# Shaping a nanobody against a helical site on prefoldin subunit beta

The site on archaeal prefoldin subunit beta poses a problem of mixed chemistry. Its helices place nonpolar side chains among charged and amide groups, with terminal loops alongside, so a binder must cover greasy surface without stranding polar groups. Every structure and binding effect described here is a presumably reasonable estimate from computation, and none is a measurement.

Target: MQKIPPNIQHEIQQFQQMEQQYQMVAAQKQKLSIELNETTLALQELEKEADIVYKSIGSILVKTDKEELKKELGEKKENLDVRLKTLERQEQRLLEKLKNMRAKIEQMLGSAGVQAG

Starting nanobody: QVQLQESGGGLVQAGGSLRLSCAASGNTISIVAMGWYRQAPGKEREFVAGILGDRINYADSVKGRFTISRDNAKNTVYLQMNSLKPEDTAVYYCAALVVPGYKQYWGQGTQVTVSS

Modelled complex:
């Protein structure tokens, strides 16, 4: 068992906090990506010549206007596209920060004589 | 959070060579060091070689015969084992030191058997 070197404890704590932020952004990005895919598939189905369409409200399917649903899903898709791009940029910035912090921790651990074992 | 998979073990004659690989997956951004340990039957697990940043360390018993290297793009470390001896017979385990938590993760191990 290796102890955390005292001179790097703060840096390791900072890394841990940043890693938690990264995981939160990555999870939100994944959630929105799934929703975007589902919205896109729904729009593709509406381009088919179906006469009757339903939308889910809770546990109930409600008959709805096809053109109104297309507009609703189109606006949702645009919103998801914008939000997803913002999360992708935030994710990349956090990843770059994590890589830099890891390199600093590696340098400090090496200077303290710590090895993999 | 981190998974390690070793490969490359097997049976080889004394004087022969083997190359072990260890691929890391999961939260690999958090890995600060990787290395190799081995455990012969009835003995405790012992350090073989490790990489931390740009620093490399070897056990005295393998210096000059074994070389550890790292491919950061693949999150993989290698152990090139040359001039193998029967005494090198063991299960070889990959290890990774991870922050946060300052934890050491282990692979499942790969058997290396060196015959006379």
């Amino acid at each position: 068992m290796q102890k955390i070197p005292p001179n790097i404890q703060h840096e390791i704590q900072q890394f841990q906090q940043m890693e938690q932020q990264y995981q939160m952004v990555a999870a939100q990005k994944q959630k929105l990506s799934i929703e975007l895919n589902e919205t896109t598939l729904a729009l593709q189905e509406l381009e088919k010549e179906a006469d009757i369409v339903y939308k889910s409200i809770g546990s109930i399917l409600v008959k709805t206007d096809k053109e109104e649903l297309k507009k609703e899903l189109g606006e949702k898709k645009e919103n998801l596209d914008v939000r997803l791009k913002t999360l992708e940029r935030q994710e990349q910035r956090l990843l770059e920060k994590l890589k830099n912090m890891r390199a600093k921790i590696e340098q400090m651990l090496g200077s303290a004589g710590v090895q993999a074992g | 959070q981190v998974q390690l998979q070793e490969s490359g073990g097997g049976l080889v004659q004394a004087g022969g060579s083997l190359r072990l690989s260890c691929a890391a997956s999961g939260n690999t951004i958090s890995i600060v060091a990787m290395g190799w340990y081995r455990q012969a039957p009835g003995k405790e697990r012992e350090f073989v070689a490790g990489i931390l940043g740009d620093r490399i360390n070897y056990a005295d018993s393998v210096k000059g015969r074994f070389t550890i290297s790292r491919d950061n793009a693949k999150n993989t470390v290698y152990l090139q084992m040359n001039s193998l001896k029967p005494e090198d017979t063991a299960v070889y385990y990959c290890a990774a030191l991870v922050v946060p938590g300052y934890k050491q993760y282990w692979g499942q191990g790969t058997q290396v058997t060196v015959s006379s």

Numbering is sequential along each chain and follows no antibody scheme. Each variant swaps binder residues in the parent sequence, meaning the best design so far.

## 1. Binder position 32

Val32Lys replaces a CDR1 valine that rests against target Glu106 and Leu109. The swap is predicted to make the binder less potent than the parent sequence. No reliable pose emerges. Lysine might pair with Glu106, but a long, charged chain probably suits the leucine surface poorly.

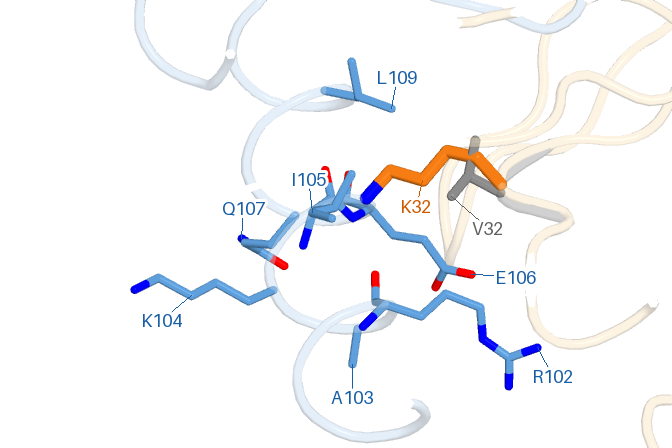
Val32Lys overlaid on the parent pose near target Arg102, Glu106 and Leu109, with the old side chain gray, the new one orange and target residues blue. Each close-up shows one of several predicted models, with close polar atoms joined by dashes; the description keeps to bonds found in a majority of the models.

## 2. Binder position 104

Gln104Tyr changes a CDR3 residue that only grazes target Gln2, Ala116 and Gly117. Predicted binding shows a gain, and this variant becomes the parent sequence. The ring lies against Gly117, plausibly covering the chain end better than glutamine does. The gain comes although binder Tyr37 loses its hydrogen bond to the Ala116 backbone and binder Tyr102 leaves target Lys3.

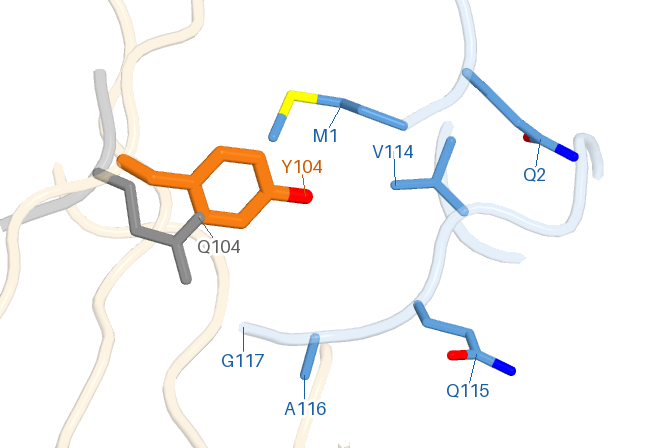
Gln104Tyr beside target Gln115, Ala116 and Gly117.

## 3. Binder positions 55 and 102

Arg55Ser removes a CDR2 side chain that hydrogen-bonds to the target's Gly110 backbone, while Tyr102Ile removes a CDR3 ring from target Ile4 and Leu109. When both are introduced, predicted binding is greatly weakened. The pose is uncertain, and either shorter side chain may fall short of its partners.

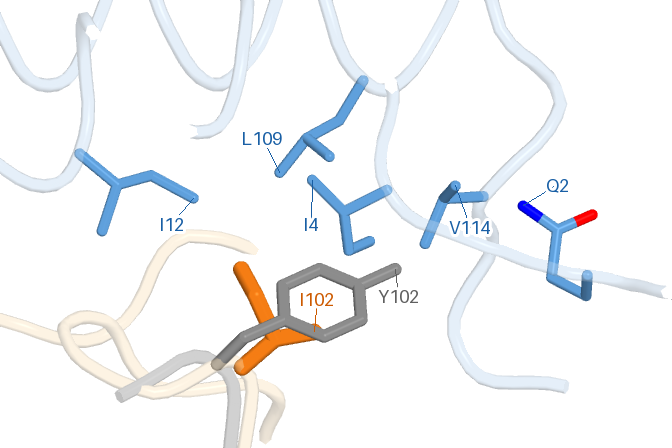
Tyr102Ile near target Ile4, Ile12 and Leu109.

## 4. Binder position 104

Tyr104Phe deletes the hydroxyl from the ring lying on target Gly117. The binder is expected to be less potent than the parent sequence. No dependable pose is found. The hydroxyl seems to matter, although the parent's contacts do not show why.

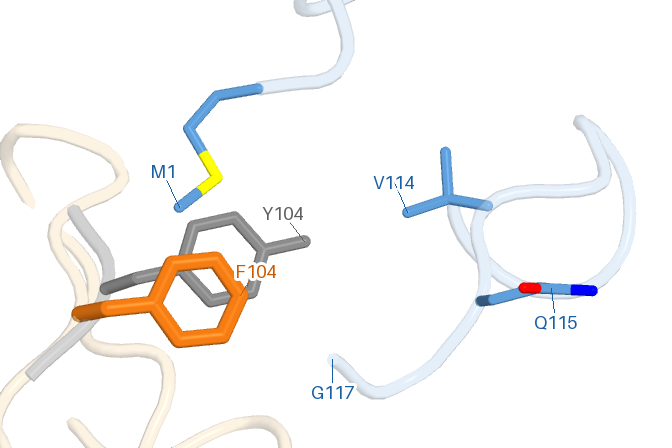
Tyr104Phe near target Val114, Gln115 and Gly117.

## 5. Binder positions 55, 100, 102 and 104

Arg55Asn, Pro100Thr, Tyr102Glu and Tyr104Leu alter residues that contact, respectively, target Gly110, Phe15 and Gln16, Ile4 and Leu109, and Gly117. The computed result is a loss of binding relative to the parent sequence. The binder cannot be placed with confidence. A carboxylate facing isoleucine and leucine is one plausible cause.

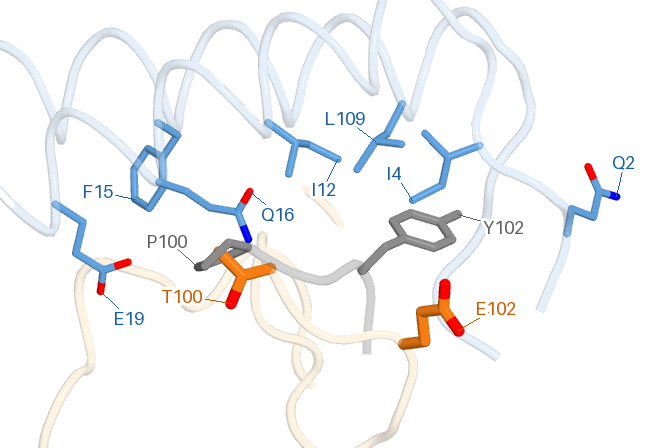
Pro100Thr and Tyr102Glu near target Ile4, Phe15, Gln16 and Leu109.

## 6. Binder positions 32, 52, 95 and 97

Val32Phe and Leu52Ile change residues that both touch target Glu106 and Leu109, with Leu52 also reaching Val114. Ala95Ser and Leu97Phe change residues with little or no target contact. With these swaps, modelled binding is much weakened. No trustworthy pose remains, perhaps because added bulk and altered branching disturb a close fit.

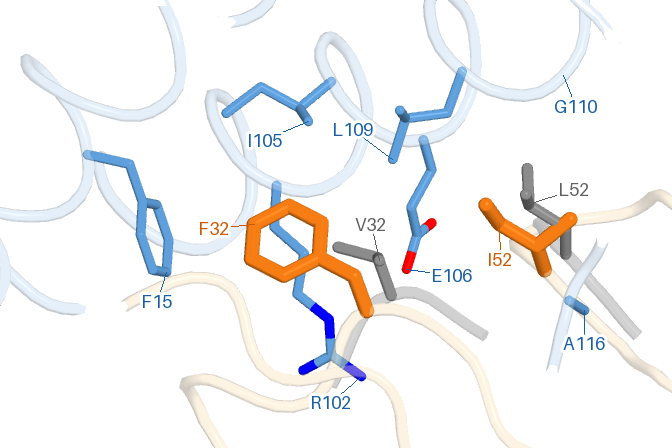
Leu52Ile and Val32Phe near target Ile105, Glu106 and Leu109.

## 7. Binder positions 29 and 101

Ile29Tyr changes a CDR1 residue that touches target Leu95 and hydrogen-bonds to Arg102 through backbone. Gly101Arg changes one with no stable contact. The pair is predicted to render the binder far more potent, and is carried forward.

Tyr29 keeps the old contacts, spreads across target Phe15, Glu19, Tyr22 and Leu98, and hydrogen-bonds to Glu19. A ring with a polar tip suits such mixed surface, and since Arg101 finds no lasting partner, tyrosine is the likelier source of the gain. Binder Ser30 and Phe47 also meet target Phe15 and Ala116, respectively. Meanwhile, binder Asn27 loses its bond to Glu19, and binder Tyr37 and Tyr104 lose their hold on Gly117.

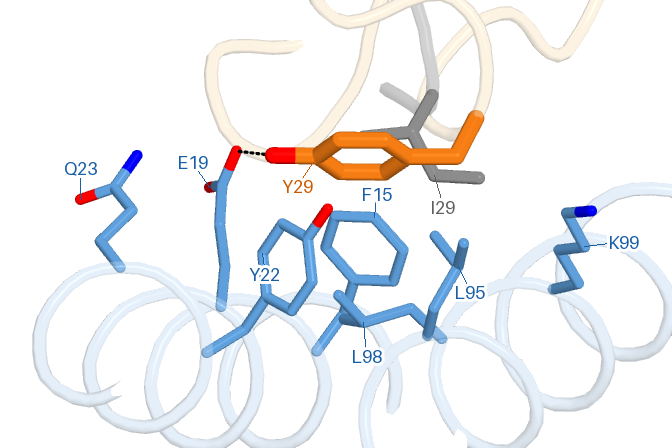
Ile29Tyr among target Phe15, Glu19, Tyr22, Leu95 and Leu98.

## 8. Binder positions 29, 31, 53 and 55

Tyr29Lys and Arg55Met replace the broadly packed ring and the hydrogen-bond donor to target Gly110. Ile31Tyr and Gly53Lys enlarge residues that merely brush target Glu106. The predicted result is a large loss of binding. With no credible pose, the cause is unresolved, though lysine seems a poor substitute for the ring.

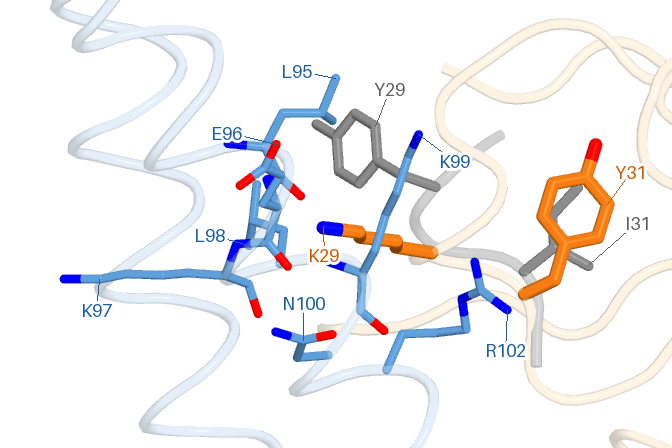
Tyr29Lys and Ile31Tyr overlaid on the parent pose near target Leu95, Leu98 and Arg102.

## 9. Binder position 100

Pro100Thr replaces the CDR3 proline lying against target Phe15 and Gln16. When it is introduced alone, predicted binding is weakened. Threonine keeps both contacts and adds a backbone hydrogen bond to Gln16. Elsewhere, binder Leu52 slips from target Glu106 and Leu109 toward Gln115, binder Ala33 leaves Ala116, and binder Val99 gains Ile105. In this setting, the lost packing and proline rigidity may outweigh the gains.

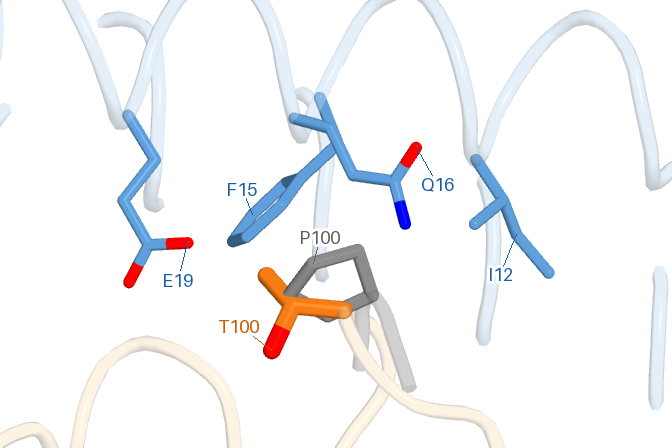
Pro100Thr beside target Phe15, Gln16 and Glu19.

## 10. Binder positions 27, 30, 32 and 104

Ser30Gln alters a contact with target Phe15, and Val32Arg one with Arg102, Glu106 and Leu109. Asn27His and Tyr104Gln change residues now barely in contact. The binder is expected to become far less potent. Its placement is uncertain, but arginine at 32 may share lysine's difficulty: a long cation beside target Arg102.

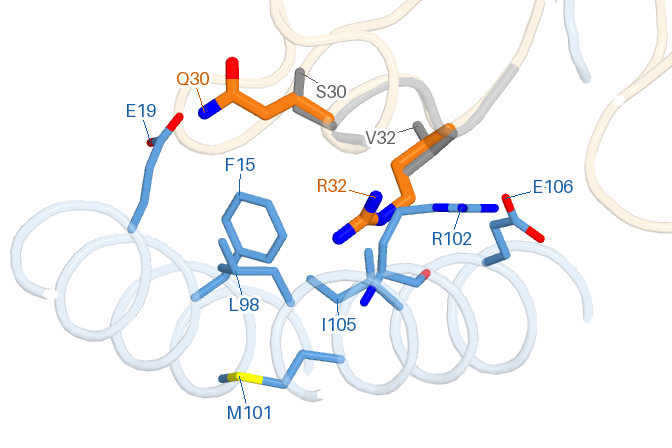
Val32Arg and Ser30Gln overlaid on the parent pose near target Phe15, Arg102 and Glu106.

## 11. Binder positions 30, 55, 100 and 102

Ser30Tyr and Pro100Leu enlarge residues touching target Phe15. Arg55Ser and Tyr102Val shorten those reaching Gly110 and the Ile4–Leu109 patch. Computed binding shows a heavy loss relative to the parent sequence. No convincing pose forms, and either crowding or lost reach could be responsible.

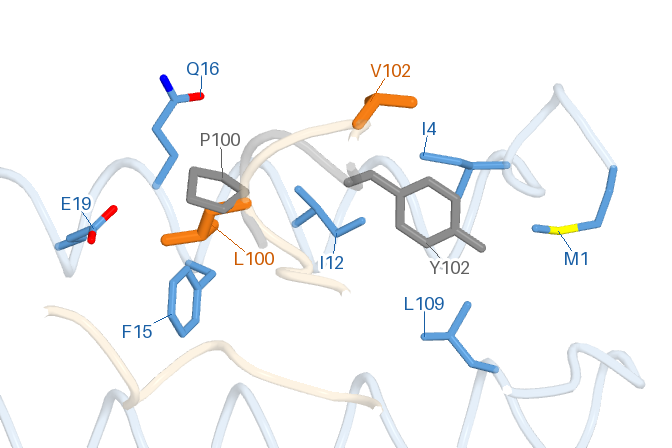
Tyr102Val and Pro100Leu overlaid on the parent pose near target Ile4, Phe15 and Leu109.

## 12. Binder positions 29, 98, 100 and 102

Tyr29Leu, Pro100Thr and Tyr102Phe change residues centered on target Glu19 and Tyr22, Phe15 and Gln16, and Ile4 and Leu109, respectively. Val98Thr changes one without steady contact. When they are introduced, predicted binding is sharply weakened.

Leu29 retains target Leu95, Leu98 and the Arg102 bond but gives up Phe15, Glu19 and Tyr22. Phe102 adds Ile12 to its packing, and binder Thr100 and Asn27 hydrogen-bond to Glu19. These gains apparently cannot replace the coverage of Tyr29.

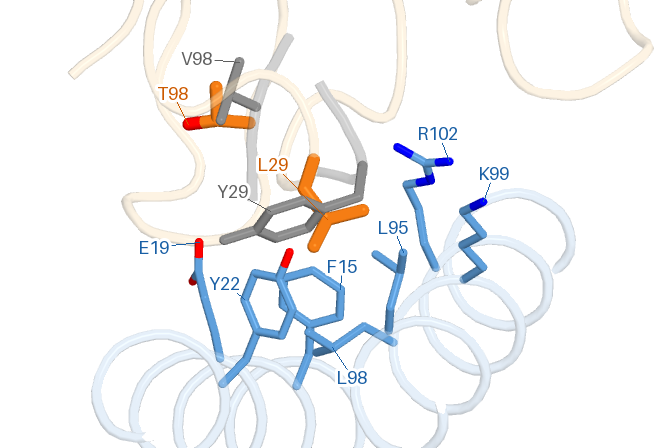
Tyr29Leu and Val98Thr, with target Phe15, Glu19, Tyr22 and Leu95.

## 13. Binder positions 34, 53, 57 and 104

Asn57Tyr replaces a CDR2 residue resting on target Gln115. Met34Val and Tyr104Asn alter residues that skim the target's tail, and Gly53Tyr one that skims Glu106. The set is predicted to make the binder far less potent. No reliable pose explains this, though position 53 may lack room for a ring.

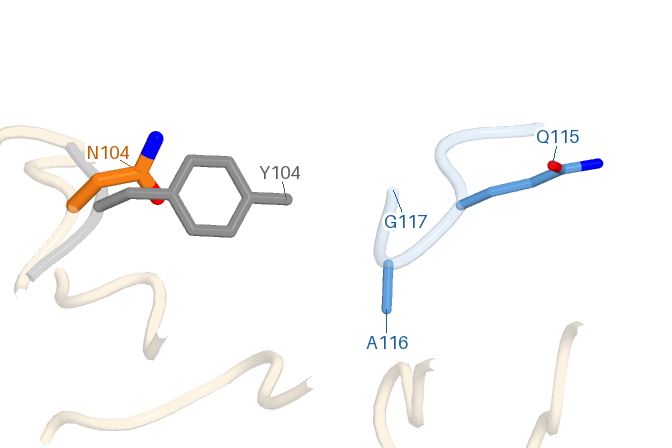
Tyr104Asn overlaid on the parent pose near target Gln115, Ala116 and Gly117.

## 14. Binder position 98

Val98Thr adds polarity to a CDR3 position without steady target contact. Predicted binding is at about parity with the parent sequence, which is retained. Threonine likewise stays clear of the target, and its similar shape probably makes it tolerable, although binder Leu52 loses contact with target Glu106.

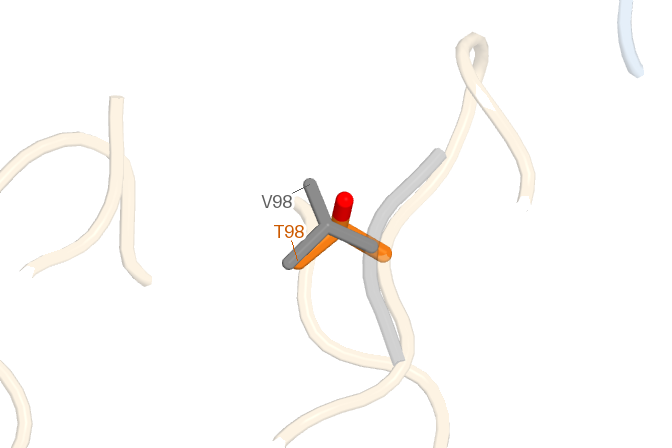
Val98Thr, with no target residue close enough to be drawn.

## 15. Binder positions 51, 57, 100 and 104

Asn57Lys and Pro100Arg replace residues touching target Gln115 and the Phe15–Gln16 pair. Ile51Leu and Tyr104Thr change marginal contacts with the tail. With these swaps, modelled binding is greatly weakened. Arg100 forms a salt bridge with Glu19 but abandons proline's packing. Lys57 keeps Gln115, while Leu51 and Thr104 make no stable contact. The ion pair evidently cannot offset the combined costs.

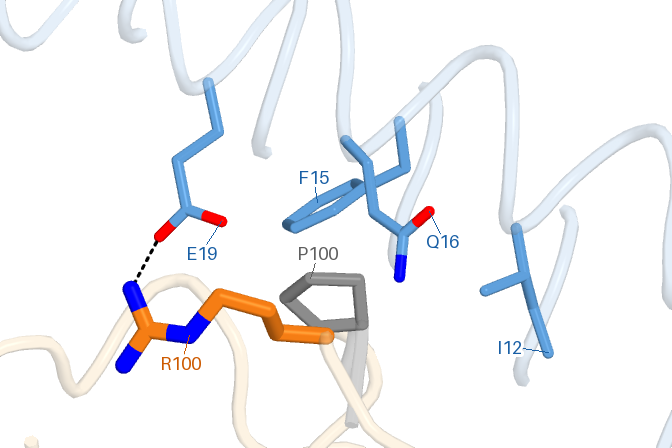
Pro100Arg near target Phe15, Gln16 and Glu19.

## 16. Binder positions 29 and 99

Tyr29Phe removes the hydroxyl from the residue bonded to target Glu19, and Val99Ala trims a side chain touching target Ile12 and Phe15. The binder is expected to be far less potent. The pose is no longer dependable, and the missing hydrogen bond, the reduced packing or both may be responsible.

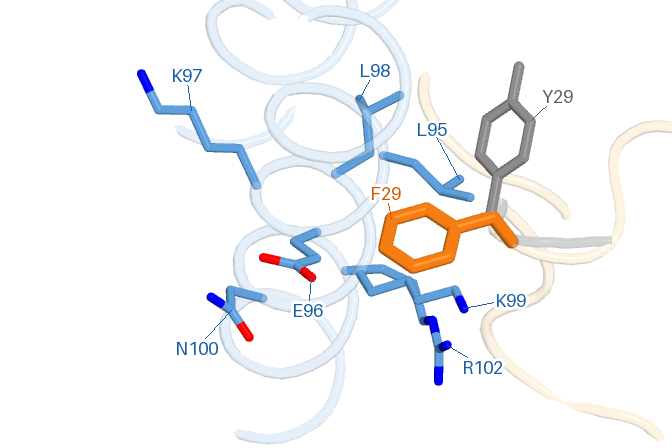
Tyr29Phe overlaid on the parent pose near target Leu95, Leu98 and Arg102.

## 17. Binder positions 32, 98, 100 and 101

Val32Ile extends the residue against target Arg102, Glu106 and Leu109, and Pro100Thr replaces the one against Phe15 and Gln16. Val98Thr and Arg101Gly change residues without lasting contacts. The predicted result is a gain in binding, and all four swaps are carried forward.

Ile32 trades Leu109 for Ile105, Thr100 hydrogen-bonds to Glu19, and the Gly101 backbone bonds to Gln16. Binder Asn57 also gains a bond to the target's Ala116 backbone. Because Pro100Thr alone is unfavorable and Val98Thr neutral, the gain probably depends on Ile32, Gly101 or the combination. Glycine may let the loop turn so that threonine reaches Glu19.

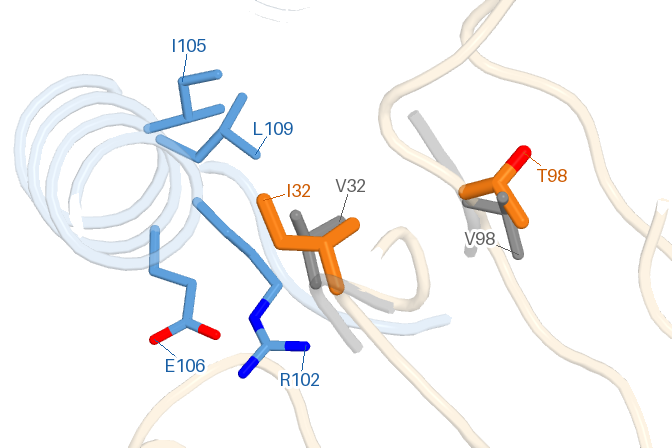
Val32Ile and Val98Thr, with target Arg102, Ile105, Glu106 and Leu109.

## 18. Binder positions 53 and 100

Gly53Leu adds a side chain at the edge of target Glu106, and Thr100Ile removes the hydroxyl bonded to target Glu19. When both are introduced, predicted binding is greatly weakened. No confident placement results. Crowding at 53 and the lost hydrogen bond are both plausible causes.

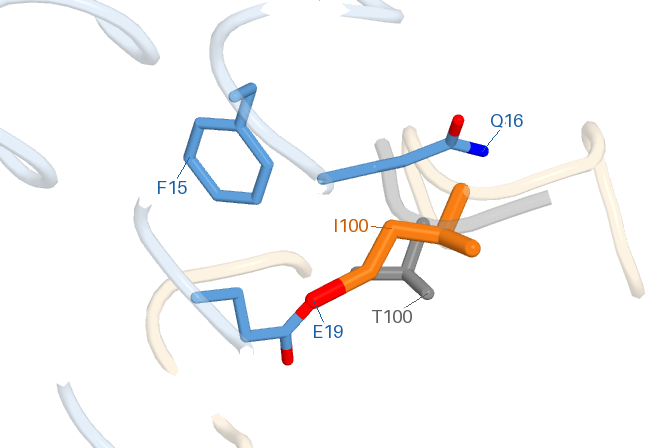
Thr100Ile near target Phe15, Gln16 and Glu19.

## What the predictions favor

The best design is variant 17, which differs from the start by Ile29Tyr, Val32Ile, Val98Thr, Pro100Thr and Gln104Tyr. Its interface is modelled with confidence, and its predicted binding is far better than that of the starting nanobody.

Final nanobody: QVQLQESGGGLVQAGGSLRLSCAASGNTYSIIAMGWYRQAPGKEREFVAGILGDRINYADSVKGRFTISRDNAKNTVYLQMNSLKPEDTAVYYCAALTVTGYKYYWGQGTQVTVSS

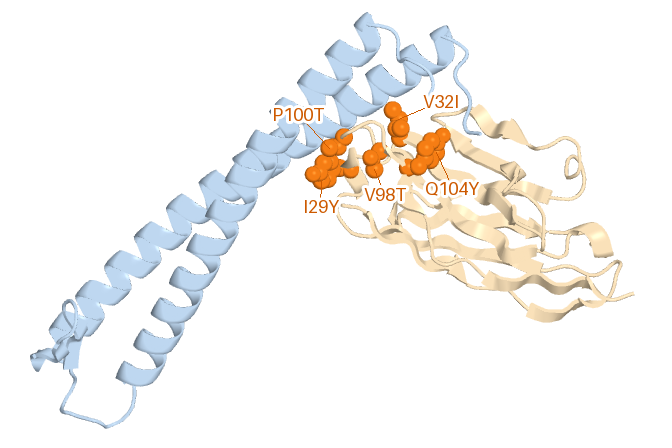
The final complex, with the target pale blue, the binder pale orange and side chains that differ from the start shown as orange spheres.

The predictions favor nonpolar packing combined with well-placed hydroxyls. Binder Tyr29 appears central, spanning target Phe15, Tyr22, Leu95 and Leu98 while hydrogen-bonding to Glu19 and Gln23. Position 32 suits a compact, branched aliphatic residue against target Arg102, Ile105 and Glu106. Binder Val99 and the ring of Tyr102 together cover target Ile4, Ile12, Phe15, Ile105 and Leu109. Thr100 offers Glu19 another hydroxyl, but is favored only in the design that also carries Ile32, Thr98 and Gly101. Binder Phe47, Leu52 and Asn57 hold the target's tail, and tyrosine is preferred at 104 despite its slight final contact.

The predictions disfavor long cations at 32 and removal of the hydroxyl at 104. Replacing Tyr29 or Arg55, enlarging Gly53 and putting a nonaromatic residue at 102 also look unfavorable, though each is seen only alongside other swaps. A new hydrogen bond or salt bridge does not by itself ensure better predicted binding, particularly when packing is lost with it.